Substitutions in a minibinder against carbon monoxide dehydrogenase subunit G

Target, carbon monoxide dehydrogenase subunit G: MNLESPKVAVDKSAEDTFNFLSDVKNFEKLMPENISKFEVLDTDKFLFALKGMPEIVLKKKEATPNSKIVLGAAGGKLDFSLTADITEIEPNKSEVKLNFSGEFNAMMAMMIKGPINKFLETLATNMPASV

Starting minibinder: SPKTIVSNALALLLLYMYAASKAPEDEESKKQAREVFKNFVEVAKKYAGGSPQYESYVRLMEYALKYAIGEIDLEDFKEEIEKLVKEVNQ

Modelled complex:
Amino acid sequence: MNLESPKVAVDKSAEDTFNFLSDVKNFEKLMPENISKFEVLDTDKFLFALKGMPEIVLKKKEATPNSKIVLGAAGGKLDFSLTADITEIEPNKSEVKLNFSGEFNAMMAMMIKGPINKFLETLATNMPASV
Amino acid sequence: SPKTIVSNALALLLLYMYAASKAPEDEESKKQAREVFKNFVEVAKKYAGGSPQYESYVRLMEYALKYAIGEIDLEDFKEEIEKLVKEVNQ
Repeated sequence: MNLESPKVAVDKSAEDTFNFLSDVKNFEKLMPENISKFEVLDTDKFLFALKGMPEIVLKKKEATPNSKIVLGAAGGKLDFSLTADITEIEPNKSEVKLNFSGEFNAMMAMMIKGPINKFLETLATNMPASV
Repeated sequence: SPKTIVSNALALLLLYMYAASKAPEDEESKKQAREVFKNFVEVAKKYAGGSPQYESYVRLMEYALKYAIGEIDLEDFKEEIEKLVKEVNQ
């Protein structure tokens, strides 16, 4: 299953946007308002918690300069990926699209699609002001 | 917003339920899914407890959890979800 955010324009070059997303600390700026915890665990790894919910650990799995960052679920039973695809529109303007990827059966995919789309939308819409 | 808070908690619950469904012999995964369900119920109660949809969401997720951890079969789950989906869509 693959779910995509809207594309969002960022008033930074693809290189600057890539460098921003490559520093995992910066994902705190993209999180929904209801986070209760954010902690950088390593250069490529962070955890966060939504209020009242357990911690999630994400690890940077892949980085393609100026074009792609892939985070994966780490340190638990969860198995999904979150990808940021970056495209340069102009020298000081780029476009970002987020993708959530995971293997789900048809029943679970139907139930999870709406909530995950909402989460992706939040991250994407926070990006122009944060980068 | 209260709706966004509950939606994010629901997404996390569904991720843990799916993980448990893929590892039916992993008792720790089932335990985690049950714990996350309890957390979801508290979040939903706090932020949506006065909503007519609150009870329906909790009941739907309870049946989804039972199916995910093997307590009910697919036929039982489908019967209950059809009933509850009509209530949620009202």

All structures and outcomes here are computed rather than measured, so they are plausible but untested predictions.

1. The starting design is the first baseline, the running best on which each round builds. Thr4Trp+Ala9Asp alters helix 1, where Thr4 grazes target Lys118 and Ala9 rests on target Met53. The pair is predicted to impair binding severely, and no reliable pose emerges. Burying a carboxylate against methionine is a plausible cause, although the bulky tryptophan may contribute.

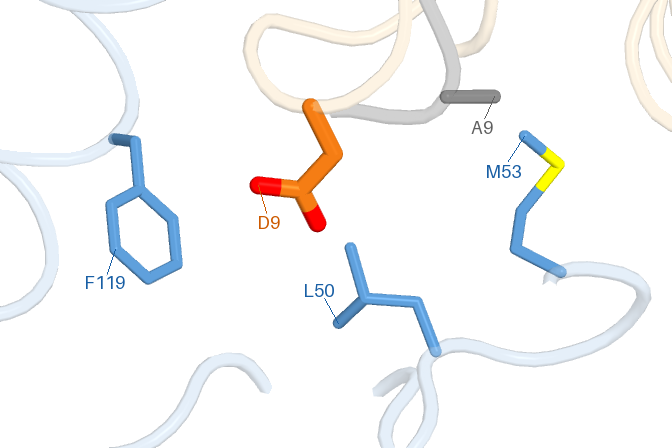
Ala9Asp, overlaid on the baseline pose near target Leu50, Met53 and Phe119, with the old side chain gray, the new orange and the target blue. Only one of the repeated predictions is pictured each time, with dashes for its possible hydrogen bonds; the discussion ignores those that don't recur across predictions.

2. Leu12Ile changes a helix 1 residue lying against target Met53, Pro54 and Ile56. The modelled interface improves, and the substitution is carried forward. Isoleucine keeps these partners and adds target Leu50, suggesting that its branching fits this hydrophobic patch better.

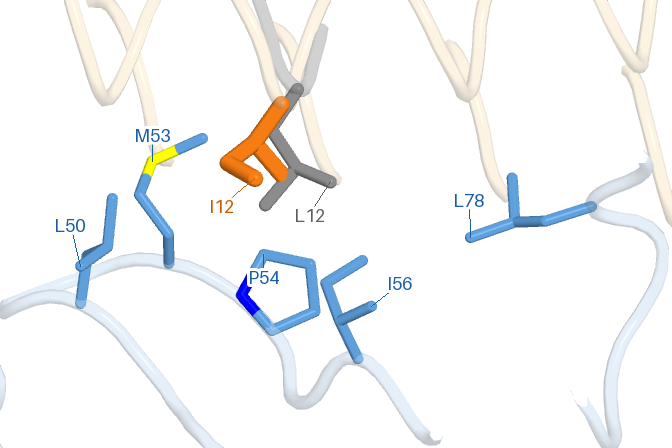
Leu12Ile among target Leu50, Met53, Pro54, Ile56 and Leu78.

3. Gln32Trp replaces a helix 2 glutamine that just reaches target Lys77. Predicted binding is greatly impaired. The tryptophan finds no stable partner on the target, but losing so marginal a contact hardly explains the decline.

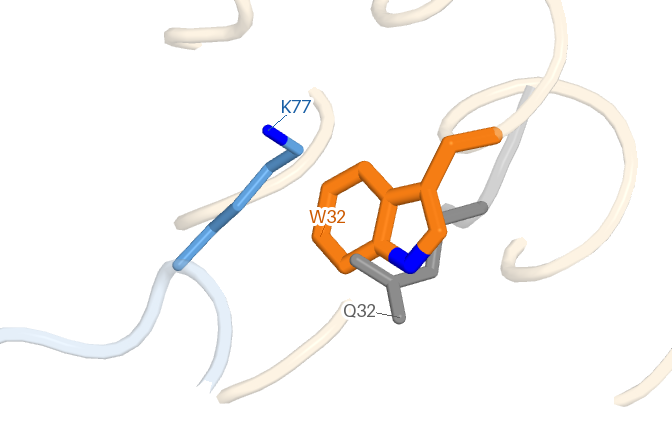
Gln32Trp near target Lys77.

4. Lys46Glu reverses the charge of a helix 2 residue with no consistent target contact. The modelled interface is about as good as before, so the baseline stands. Glutamate forms a salt bridge with target Lys51, whose benefit may be offset by the cost of shedding water.

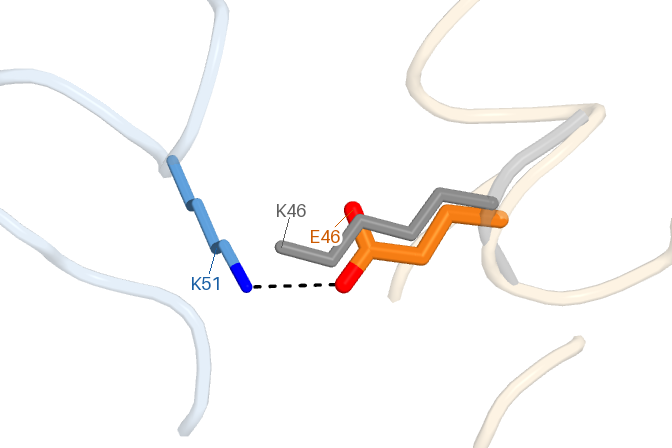
Lys46Glu near target Lys51.

5. Phe77Ile removes a helix 4 ring that touches target Met107 and Met111. It is predicted to improve binding greatly and joins the baseline. Isoleucine itself makes no lasting target contact, but binder Leu14 gains target Met108, binder Leu60 gains target Met111, and binder Asn39 hydrogen-bonds to the target Gly52 backbone. Binder Tyr18 and Val43 lose some contacts. The smaller side chain probably lets the helices settle more favorably against the target.

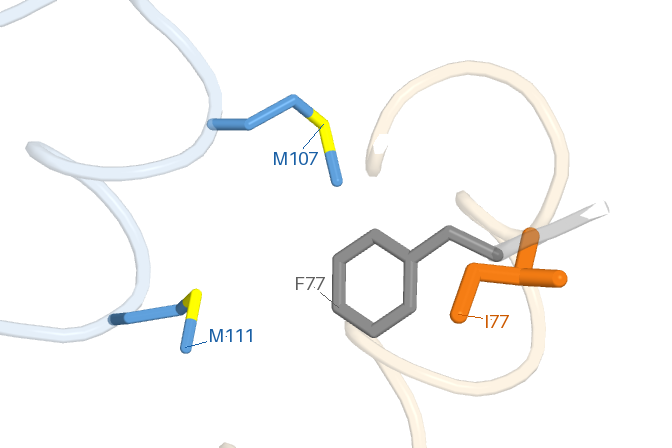
Phe77Ile beside target Met107 and Met111.

6. Lys46Glu returns on this baseline, where the lysine sits near the like charge of target Lys51. Predicted binding is essentially unchanged, and lysine stays. The salt bridge forms again, while binder Tyr18 loses its hydrogen bond to the target Glu103 backbone, possibly cancelling any gain.

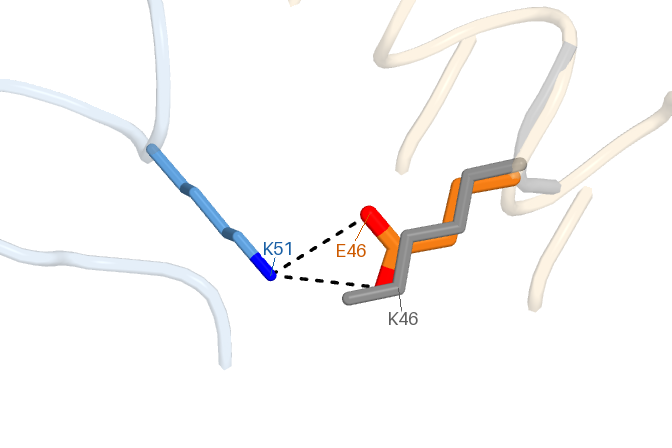
Lys46Glu and target Lys51.

7. Leu14Lys puts a charge on helix 1 where leucine meets target Met108, Met111 and Ile112. The modelled interface deteriorates sharply. The binder can no longer be placed with confidence, probably because these nonpolar side chains cannot compensate for burying a charge.

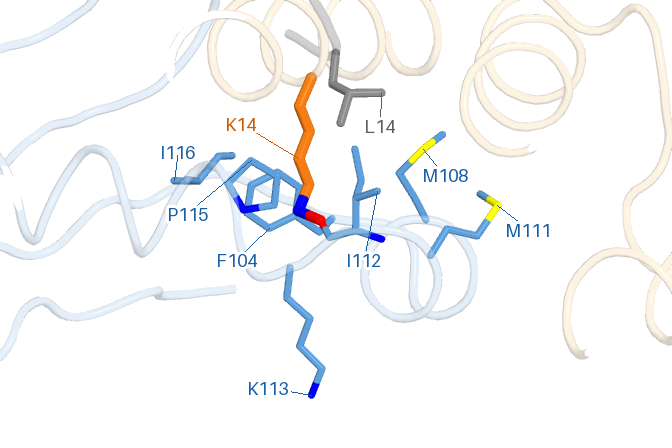
Leu14Lys with surrounding target residues, including Met108, Met111 and Ile112.

8. Leu14Phe+Phe40Trp enlarges that same leucine and a helix 2 residue that skims target Met53. Together they are predicted to impair binding. Phe14 trades target Met108 for Pro115 and Trp40 rests on target Met53, while binder Tyr16 and Asn39 lose hydrogen bonds to the target backbone. Added bulk may displace the binder, though neither substitution is tested alone.

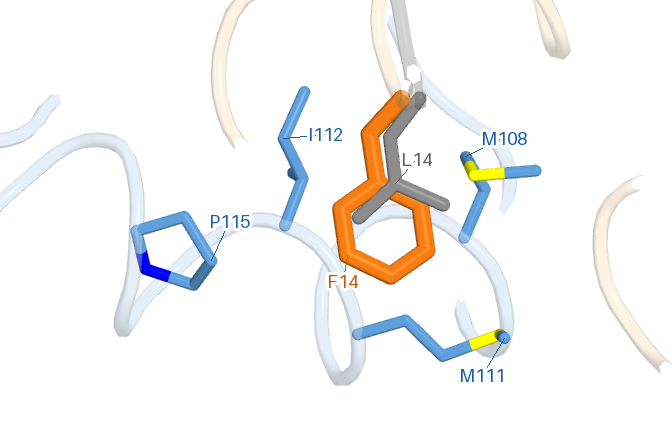
Leu14Phe among target Met108, Met111, Ile112 and Pro115.

9. Val43Leu+Ile81Met changes a helix 2 valine at the fringe of target Lys51, Gly52 and Met53, and a helix 4 isoleucine against target Met107, Met110 and Met111. Predicted binding holds level, and neither is kept. Leu43 remains peripheral and Met81 meets the same methionines, consistent with tolerance of similar hydrophobic residues.

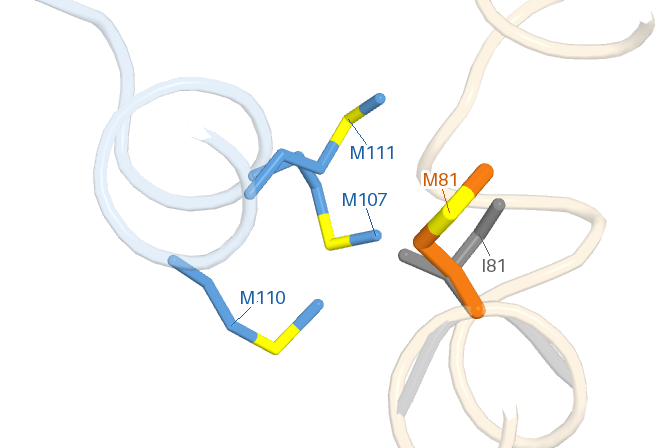
Ile81Met beside target Met107, Met110 and Met111.

10. Leu60Phe+Tyr67Thr alters helix 3, where Leu60 contacts target Met111, and Tyr67 lies on target Met108 while hydrogen-bonding to target Asn105. The modelled interface deteriorates markedly. Phe60 only brushes the methionine, and Thr67, presumably too short, holds neither of the tyrosine's partners. Either loss could be responsible.

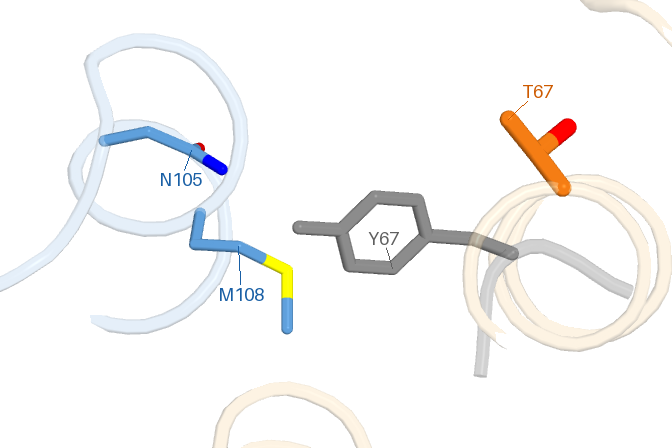
Tyr67Thr near target Asn105 and Met108.

11. Tyr16Leu replaces a helix 1 residue that touches target Pro54, Ile56 and Leu78 and hydrogen-bonds to the target Glu55 backbone. Little change in binding is predicted, and tyrosine remains. Leucine preserves the nonpolar contacts without the hydrogen bond, suggesting that packing matters more here.

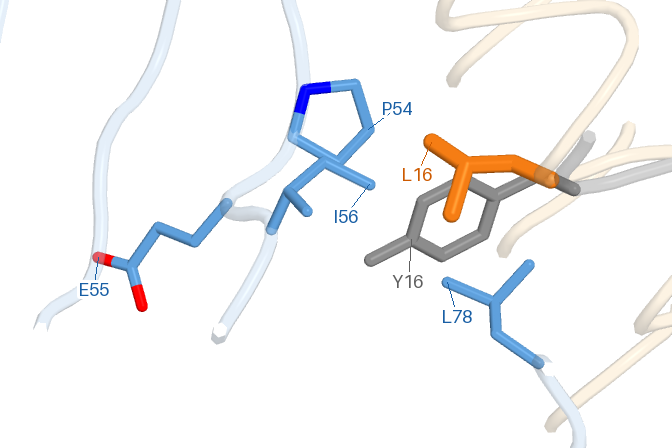
Tyr16Leu among target Pro54, Glu55, Ile56 and Leu78.

12. Ile5Ser+Asn8Val changes the start of helix 1, where Ile5 meets target Asn34 and Asn8 meets target Pro32 and Phe119. The combination is predicted to impair binding substantially. Yet Ser5 adds a hydrogen bond to target Asn34 and Val8 adds target Leu50, so the contacts leave the result unexplained.

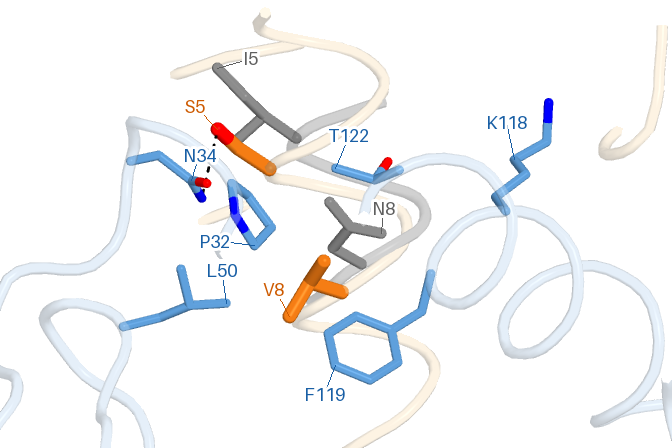
Ile5Ser+Asn8Val near target Pro32, Asn34, Leu50 and Phe119.

13. Val85Tyr enlarges a helix 4 residue seated on target Met110 and Met111. A steep deterioration of the modelled interface follows. Tyrosine fails to engage the target, and binder Ile12, Leu14 and Asn39 lose contacts. The ring is probably too large for the valine's site.

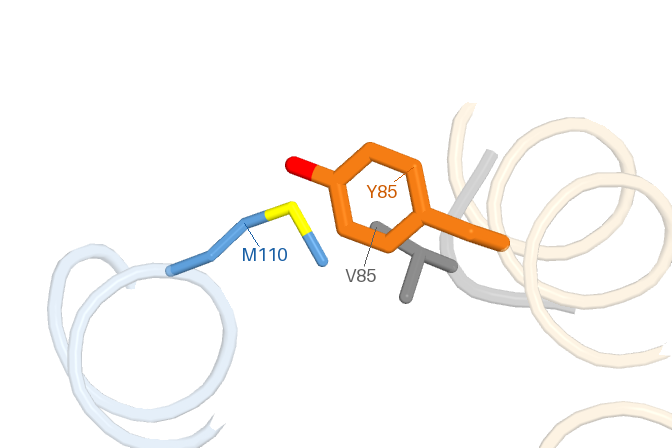
Val85Tyr near target Met110, with the baseline binder overlaid on the new pose.

14. Leu14Gln introduces a neutral polar group where leucine contacts target Met108, Met111 and Ile112. Predicted binding is severely impaired. Glutamine hydrogen-bonds to the target Met111 backbone, but binder Leu15 loses target Phe104 and Ile112, and binder Tyr18 loses target Met108. Taken with Leu14Lys, this suggests that the site disfavors polarity even without charge.

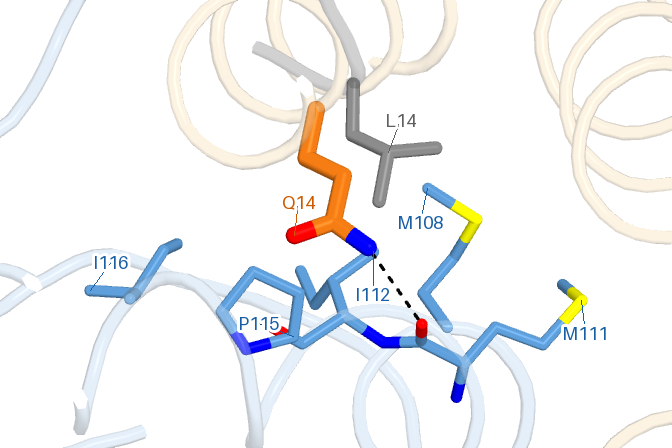
Leu14Gln among target Met108, Met111, Ile112, Pro115 and Ile116.

15. Asp26Glu lengthens a binder loop residue that forms a salt bridge with target Lys77. The modelled interface fares much the same, and aspartate is retained. Glutamate keeps the bridge, presumably because the flexible lysine accommodates either length.

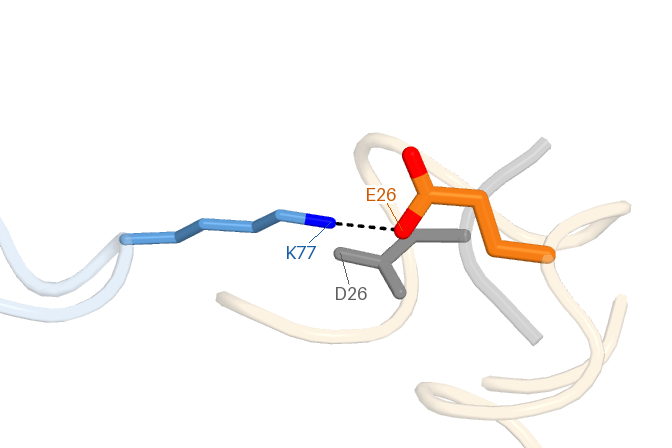
Asp26Glu beside target Lys77.

16. Ser29Leu+Val41Ser alters helix 2, where Ser29 lightly touches target Lys77 and Val41 has no regular target partner. The modelled interface deteriorates greatly. Leu29 lies against the lysine and Ser41 remains unengaged, while binder Tyr16 and Asn39 lose hydrogen bonds to the target backbone. Serine might destabilize the helix, or leucine might shift the pose; the round cannot distinguish these.

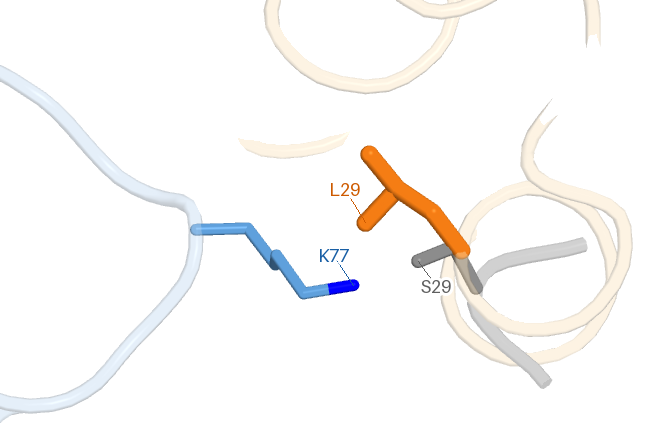
Ser29Leu beside target Lys77.

17. Glu75Met removes a charge from helix 4, at a position touching target Met107. The predicted effect on binding is negligible, and the baseline stands. Methionine keeps the same partner, suggesting that extra hydrophobicity offers little here.

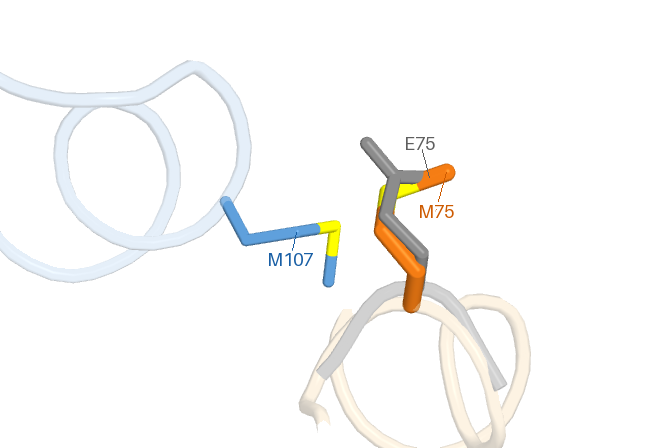
Glu75Met beside target Met107.

18. Ser7Ala+Leu13Ala trims helix 1, where Ser7 grazes target Pro115 and Lys118 and Leu13 lacks a persistent target contact. The pair is predicted to improve binding and is carried forward. Ala7 rests on target Lys118, Ala13 just reaches target Met53, and binder Asn8 gains a hydrogen bond to the target Phe119 backbone, although binder Leu14 and Asn39 lose their gains from round 5. Alanine's small size and helix propensity may help, but neither substitution can be credited alone.

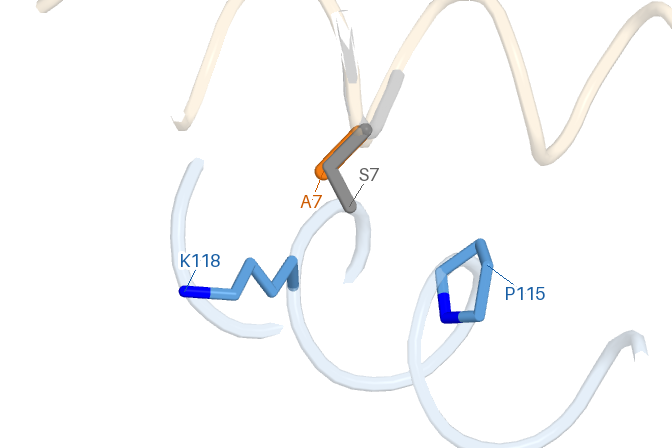
Ser7Ala near target Pro115 and Lys118.

The best design overall carries Ser7Ala+Leu12Ile+Leu13Ala+Phe77Ile. Its interface is confidently modelled and is predicted to be far better than that of the starting design.

Final minibinder: SPKTIVANALAIALLYMYAASKAPEDEESKKQAREVFKNFVEVAKKYAGGSPQYESYVRLMEYALKYAIGEIDLEDIKEEIEKLVKEVNQ

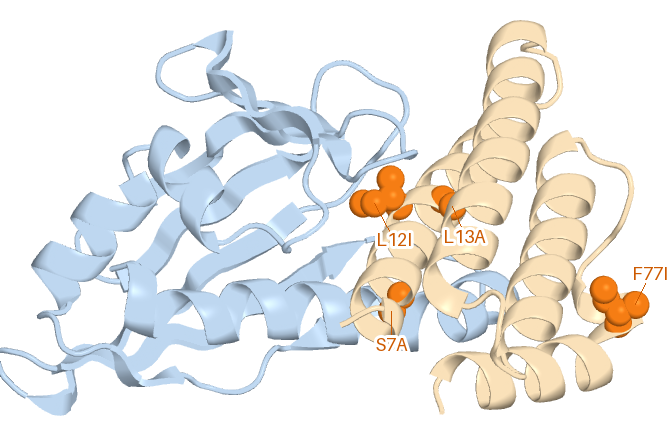
The final complex, with the target pale blue, the binder pale orange and the side chains that differ from the start as orange spheres.

The predictions favor a largely hydrophobic interface centered on binder helix 1. Isoleucine at position 12 suits target Leu50, Met53, Pro54 and Ile56, while leucine at 14 suits target Met111 and Ile112. Position 16 accepts tyrosine or leucine. Binder Leu15 and Tyr18 cover target Phe104, although neither is varied, and alanines at 7 and 13 are favored as a pair.

Around target Met107, Met110 and Met111, the models prefer aliphatic side chains: the binder's Leu60, Leu74, Ile81 (or methionine) and Val85 make the contacts, with isoleucine rather than phenylalanine at 77. Binder Tyr67, which reaches target Asn105 and Met108, seems worth keeping, as do binder Ile5, Asn8 and Ala9, though all are tested only in pairs. Either acidic residue serves at 26, and a salt bridge from 46 brings no clear gain.

The predictions argue against polar or charged residues at binder position 14, large rings at 32, 77 and 85, and probably a charge at 9. A close nonpolar fit appears to matter more to this target than additional hydrogen bonds or salt bridges.